Side chain choices in a minibinder for ribosomal protein bL28

The target is large ribosomal subunit protein bL28: MSRVCEITGKSPMTGNNVSHSQRHTKRRFLPNLQEKSMFSETLNRMVSLRLSTNAMRTIDKFGGFDAFMLNVKNRNTETFSTAAKRLRKLVIKKSSEEN

The starting design is a 94-residue helical minibinder: MSEATIRAFLREADAAEREVKRVRRAVAGYDDPILKGHIDEQLRFIADYRAGLRRALAGVDQGVPDDVADSLRYDRFQMRMLQAFIVRKGRELQ

This is the structural model for those sequences.
């Protein structure tokens, strides 16, 4: 149904980096969205979100799903899907319960 | 992503599977359904990851698209995180 990255809010159409030229675009891939499972130690389970490659790299740069959710700035979460926002609230809540 | 890298990642996945199965046996006598659930999840994840690696290997002569390579490297990172958690929890239980 939704074909947007649950972290960035972008779709292959919205986030495309191709020009108007069709000849030019035949040699480039539009960003693909993939359902990706991520382990959350804080939630003690696998979680799954539809992610772009950019989102995957960002989460990896933070050091994993939990680190990303705890350290991403609040203003940068405005593009999160409802599911991603819920997961972030859960991670924050569970993290504070463990001190 | 080279053929050598894909084959190395396949060997790593096989080793991870063996290690997870070893932990599963070691904790079988303990009542920890959460850890056993993570073991099952990791075995399914490794199977899916290995299948992705094999698909990439089958097409390696034509080149592995950058997005496929990125996805597989991300899956490798996630596999290693859950693996380390399972090994640690298995040691702590014993």
């Amino acid at each position: 149904m939704s074909r947007v990255c649950e972290i960035t809010g972008k779709s292959p159409m919205t986030g495309n980096n191709v020009s108007h030229s069709q000849r030019h675009t035949k040699r480039r891939f539009l960003p693909n969205l993939q359902e990706k499972s991520m382990f959350s130690e804080t939630l003690n389970r696998m979680v799954s979100l539809r992610l772009s490659t950019n989102a995957m790299r960002t989460i990896d740069k933070f050091g994993g799903f939990d680190a990303f959710m705890l350290n991403v700035k609040n203003r940068n979460t405005e593009t999160f899907s409802t599911a991603a926002k819920r997961l972030r609230k859960l991670v924050i809540k569970k993290s504070s319960e463990e001190n | 992503m080279s053929e050598a890298t894909i084959r190395a990642f396949l060997r790593e996945a096989d080793a991870a599977e063996r290690e997870v199965k070893r932990v599963r046996r070691a904790v079988a006598g303990y009542d920890d359904p959460i850890l056993k659930g993570h073991i099952d999840e990791q075995l399914r994840f490794i199977a899916d990851y290995r299948a992705g690696l094999r698909r990439a290997l089958a097409g390696v002569d034509q080149g592995v698209p950058d997005d496929v390579a990125d996805s597989l490297r991300y899956d490798r990172f996630q596999m290693r995180m859950l693996q380390a958690f399972i090994v640690r929890k298995g040691r702590e239980l014993q």

The site on the target spans strand residues, including Q34, K36, M38, F39, N44, M46 and L51, a helical stretch from T53 to D60, and loop residues such as E41. All structures and outcomes here reflect a computed picture of the interface, and none comes from an experiment. The start, which has no reliably predicted placement on the target, is the first running best.

What does V23→I do in the binder's first helix? The mutant ranks about the same and is set aside. The slightly larger side chain makes no consistent contact with the target.

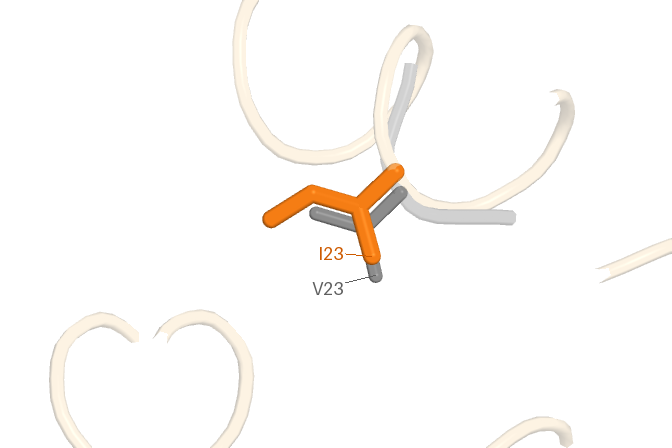
V23→I, with the old side chain gray and the new one orange; target residues, blue in close-ups, are too distant to appear here. Each close-up shows one of several predicted models, with close polar atoms joined by dashes; the text counts only contacts that most of the models share.

How does P65→M, in a binder loop, fare? It ranks far better and becomes the running best. M65 has no lasting contact with the target, so contacts do not explain the gain. Removing proline's backbone constraint may help the third helix settle into position.

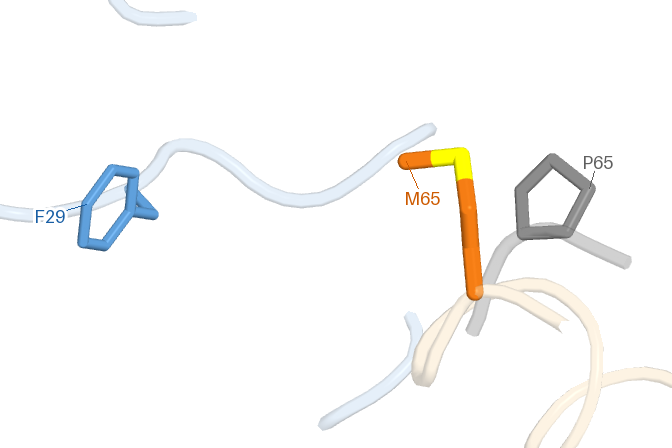
P65→M, shown with target F29.

What follows from Q78→N in the third helix? The edit is predicted to be harmful and is dropped. Binder Q78 rests against target M38 and hydrogen-bonds to the backbone of target F39. Asparagine keeps the packing but loses the bond, perhaps because its amide, on a side chain one carbon shorter, cannot reach in this setting.

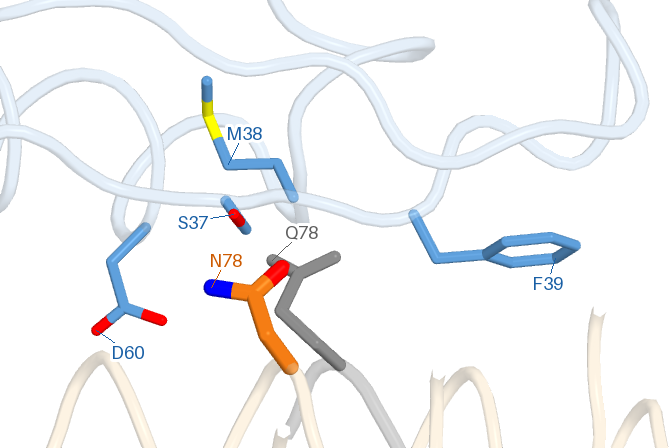
Q78→N beside target S37, M38, F39 and D60.

What about H38→N/Y74→F, in the second and third helices? The pair is predicted to stabilize the complex greatly, and both edits are carried forward. Binder position 38 hydrogen-bonds to target N44 before and after. Binder F74 keeps tyrosine's contacts with target K36, M56, I59 and D60 and adds M38 and L51. Elsewhere, binder F45 comes to lie against target S37 and M46, while binder F77 leaves target D60. A ring without a hydroxyl plausibly suits this largely nonpolar pocket, but neither edit is tested alone.

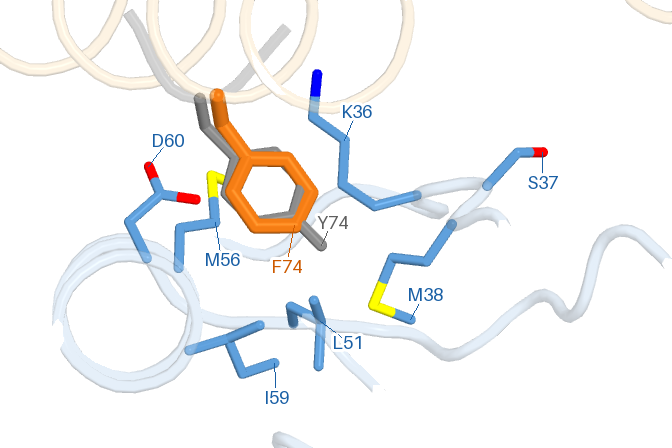
Y74→F among target K36, M38, L51, M56, I59 and D60.

Where does D75→S/F85→Q/R88→E, all in the third helix, rank? Far worse than the running best. Before the edits, binder D75 and R88 form salt bridges with target K36 and E41 respectively, and binder F85 lies against target F39 and E41. Afterwards the binder cannot be placed with confidence. Putting an acid opposite target E41 may cause repulsion, though losing the other charge or the ring could matter as much.

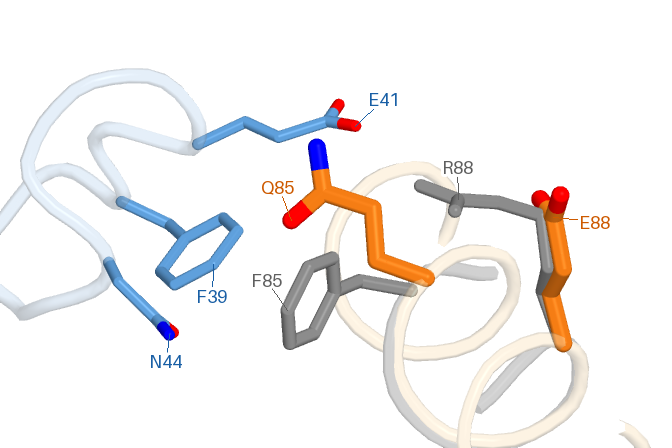
F85→Q/R88→E overlaid on the earlier design's pose, with target F39, E41 and N44.

What is the effect of D75→A alone? This mutant is predicted to bind more weakly, so D75 stays. Alanine gives up the salt bridge to target K36, and binder S71, one turn away, loses its hydrogen bond to target Q34. The charge pair probably helps align this stretch of helix.

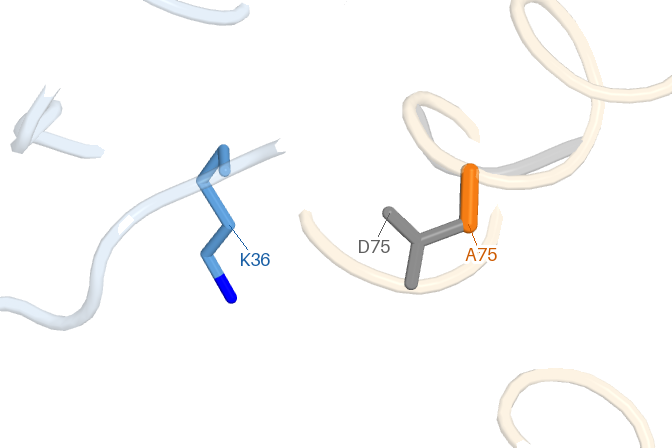
D75→A opposite target K36.

How does the binder respond to I34→S/E41→F/F74→I? It ranks far worse. Of the target pocket that surrounds F74, isoleucine touches only M56. In the second helix, binder position 34 still just grazes target N44, and binder F41 adds target S37 to the existing contact with M46. Binder N38 loses its bond to target N44, and binder F85 parts from target E41. An underfilled pocket is a likely cause, although the edits are not separated.

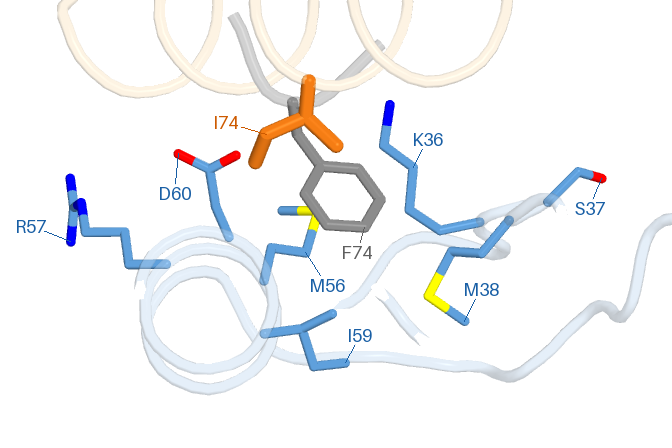
F74→I with target K36, M38, M56, I59 and D60.

What comes of S71→T/D75→E/L82→R along the third helix? The set is predicted to destabilize the complex severely. Binder S71 hydrogen-bonds to target Q34 and K36, whereas threonine only brushes these and nearby residues. Binder E75 keeps the salt bridge, and R82 keeps leucine's contact with target F39 while adding M46. The second helix loses contacts with target S37, N44 and M46. Threonine's extra methyl or arginine's charge on a nonpolar patch could be responsible.

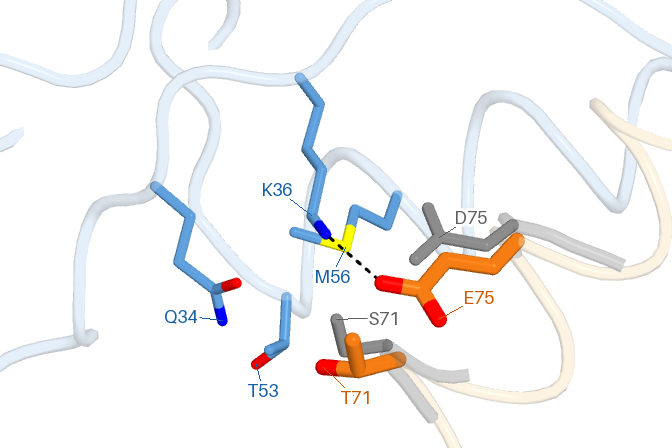
S71→T/D75→E near target Q34, K36, T53 and M56.

And L82→F by itself? The ranking hardly moves, and leucine stays. The ring touches target M46 as well as F39, a reminder that an added contact need not improve a design.

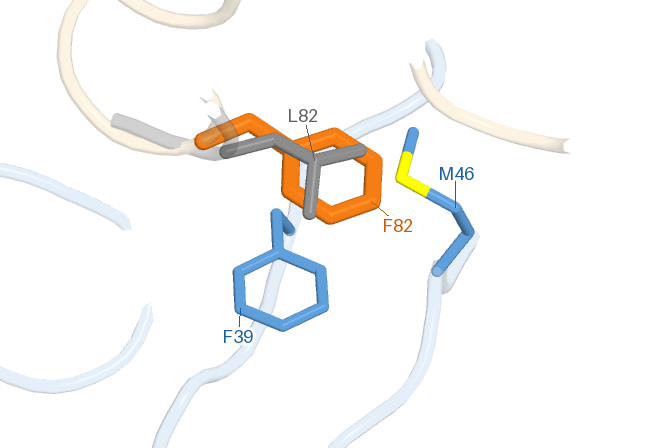
L82→F beside target F39 and M46.

How does D75→L/Q78→M/R88→V compare with the running best? It ranks far worse, with no dependable placement. These nonpolar side chains cannot form the salt bridges to target K36 and E41 or replace the amide that bonds to the backbone of target F39. Extra hydrophobic surface seems a poor substitute for that set of polar pairings.

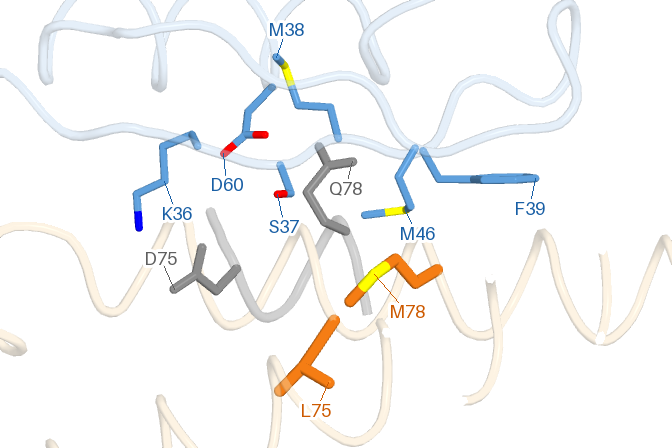
D75→L/Q78→M overlaid on the earlier design's pose, with target K36, M38, F39 and their neighbours.

What happens with F45→Y/F74→K? The pair is predicted to be very harmful, leaving the binder's position uncertain. Lysine would bring a charge into the pocket lined by target M38, L51, M56 and I59, where burial is probably costly. The hydroxyl added to binder F45, whose ring lay on target S37 and M46, may also contribute.

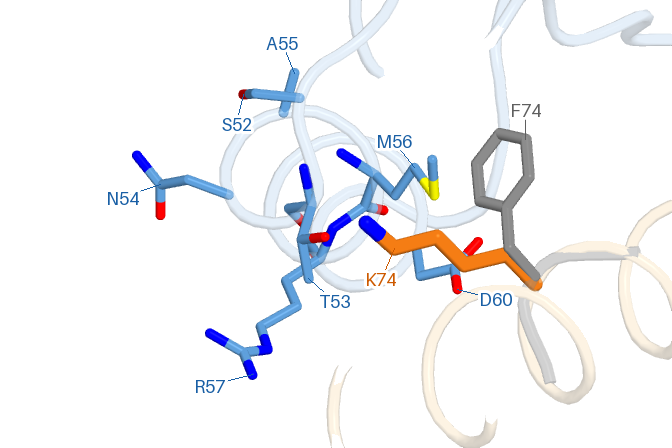
F74→K overlaid on the earlier design's pose, near target T53, M56, R57 and D60.

What does R88→P do late in the third helix? It is predicted to destabilize the complex sharply, and no clear binding arrangement emerges. Proline cannot make the salt bridge to target E41 and also tends to disrupt helices, so either effect could be at work.

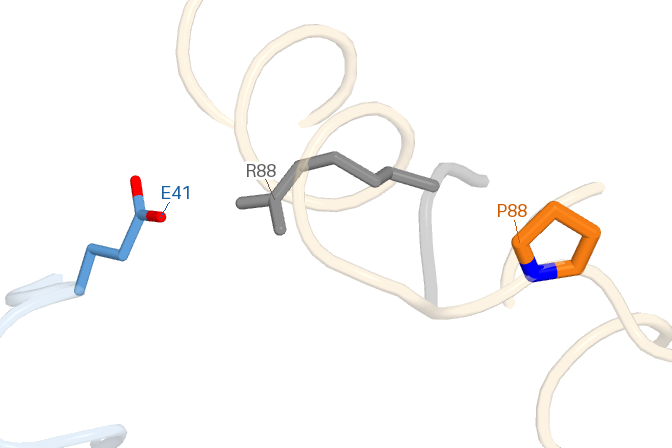
R88→P overlaid on the earlier design's pose, with target E41.

Where does I34→L/R88→Y land? It ranks far worse, and the binder again lacks a trustworthy placement. Tyrosine fits a helix more readily than proline, and binder I34 only skims target N44. The missing charge opposite target E41 is therefore the simplest shared explanation, though I34→L is not ruled out.

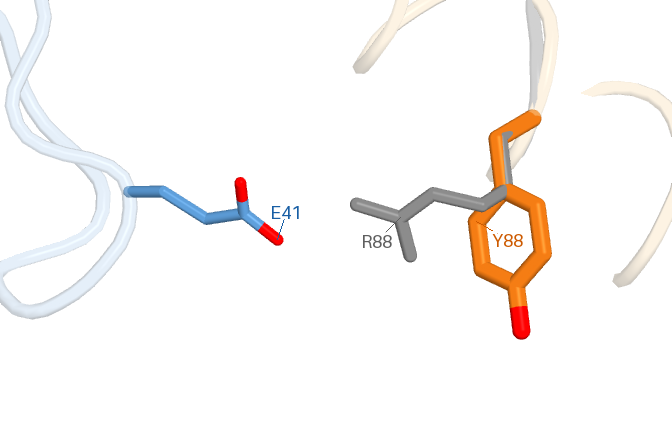
R88→Y overlaid on the earlier design's pose, with target E41.

How about L82→M? The edit is predicted to be harmless but offers no advantage, and it is not kept. Methionine touches target F39 and M46, while binder N38 gains contact with target F39 and a bond to the backbone of target N44. Position 82 appears to accept various large nonpolar side chains.

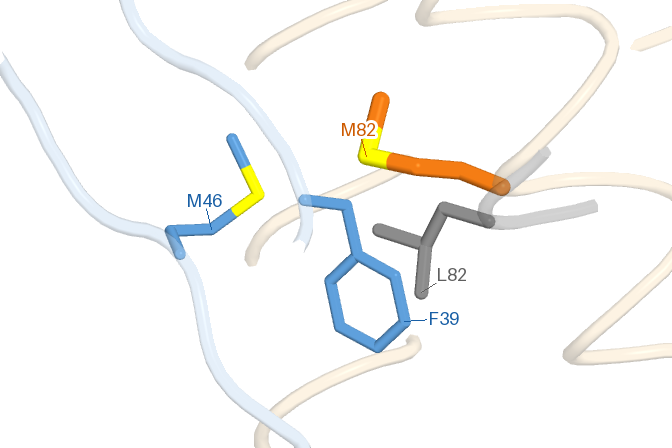
L82→M beside target F39 and M46.

What does the combination D75→E/L82→M give? It ranks about level with the running best, which stands. The contacts gained with M82 recur, binder F77 touches target D60, and binder E75 preserves the salt bridge to target K36. Either acid seems to serve, which points to S71→T or L82→R as the trouble in the earlier mutant containing E75.

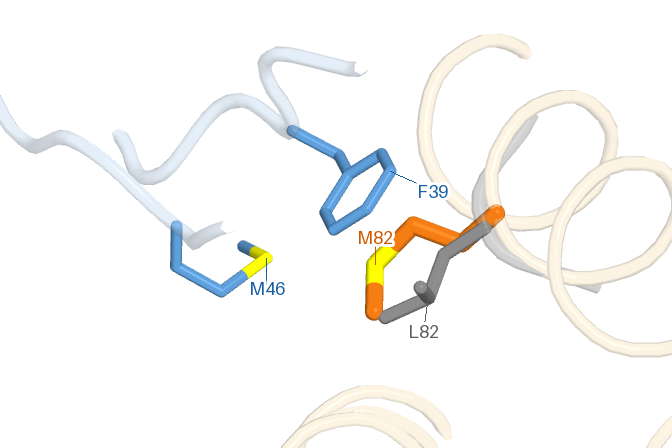
L82→M in the double mutant, with target F39 and M46.

What results from D70→T/Q78→N/F85→W in the third helix? The mutant is predicted to bind more tightly and becomes the running best. Binder position 70 stays against target T53 and trades a salt bridge with target R57 for a hydrogen bond. Binder W85 keeps target F39, leaves target E41, and both contacts and hydrogen-bonds to target N44, a bond phenylalanine's ring cannot offer. Binder N38 now bonds to that residue's backbone instead, and binder D67 and M81 meet target T53 and F39 respectively.

Here binder N78 retains both the packing on target M38 and the bond to the F39 backbone, suggesting that its reach depends on its surroundings. No single edit can be given the credit.

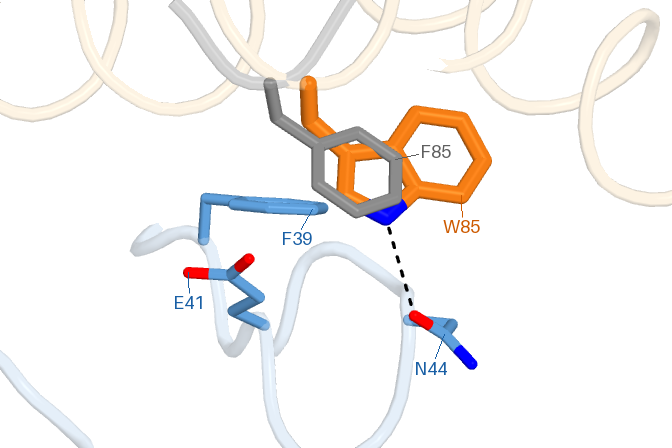
F85→W with target F39, E41 and N44.

The overall best carries H38→N/P65→M/D70→T/Y74→F/Q78→N/F85→W and ranks far better than the start, with a confidently predicted interface: MSEATIRAFLREADAAEREVKRVRRAVAGYDDPILKGNIDEQLRFIADYRAGLRRALAGVDQGVMDDVATSLRFDRFNMRMLQAWIVRKGRELQ

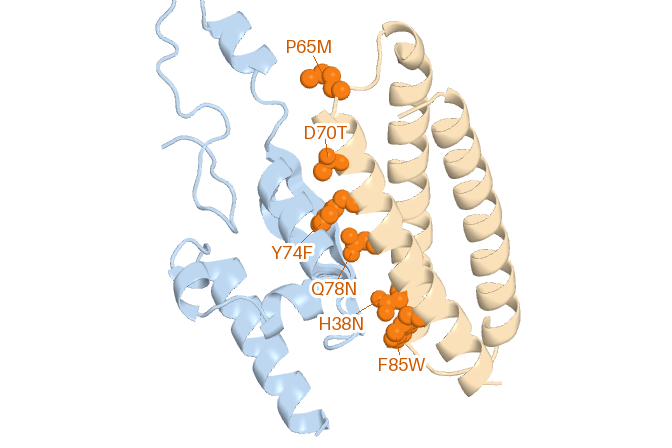
The final complex, with the target pale blue, the binder pale orange and side chains that differ from the start as orange spheres.

Against this target, the predictions favor an interface carried by the binder's third helix, supported by its N38, E41 and F45 in the second. They favor phenylalanine at binder position 74 for the pocket around target M38, L51, M56 and I59, an acid at 75 facing target K36, and arginine at 88 facing target E41. Around target F39, the better designs offer an amide at 78 that reaches the backbone, a large nonpolar residue at 82 and an aromatic ring at 85. They also keep serine at 71 and a polar partner for target R57 at 70, with methionine rather than proline in the loop at 65.

The predictions argue against removing either charge at binder positions 75 and 88, and against proline at 88. Isoleucine or lysine at 74, threonine at 71 and arginine at 82 also look best avoided, though each appears only alongside other edits.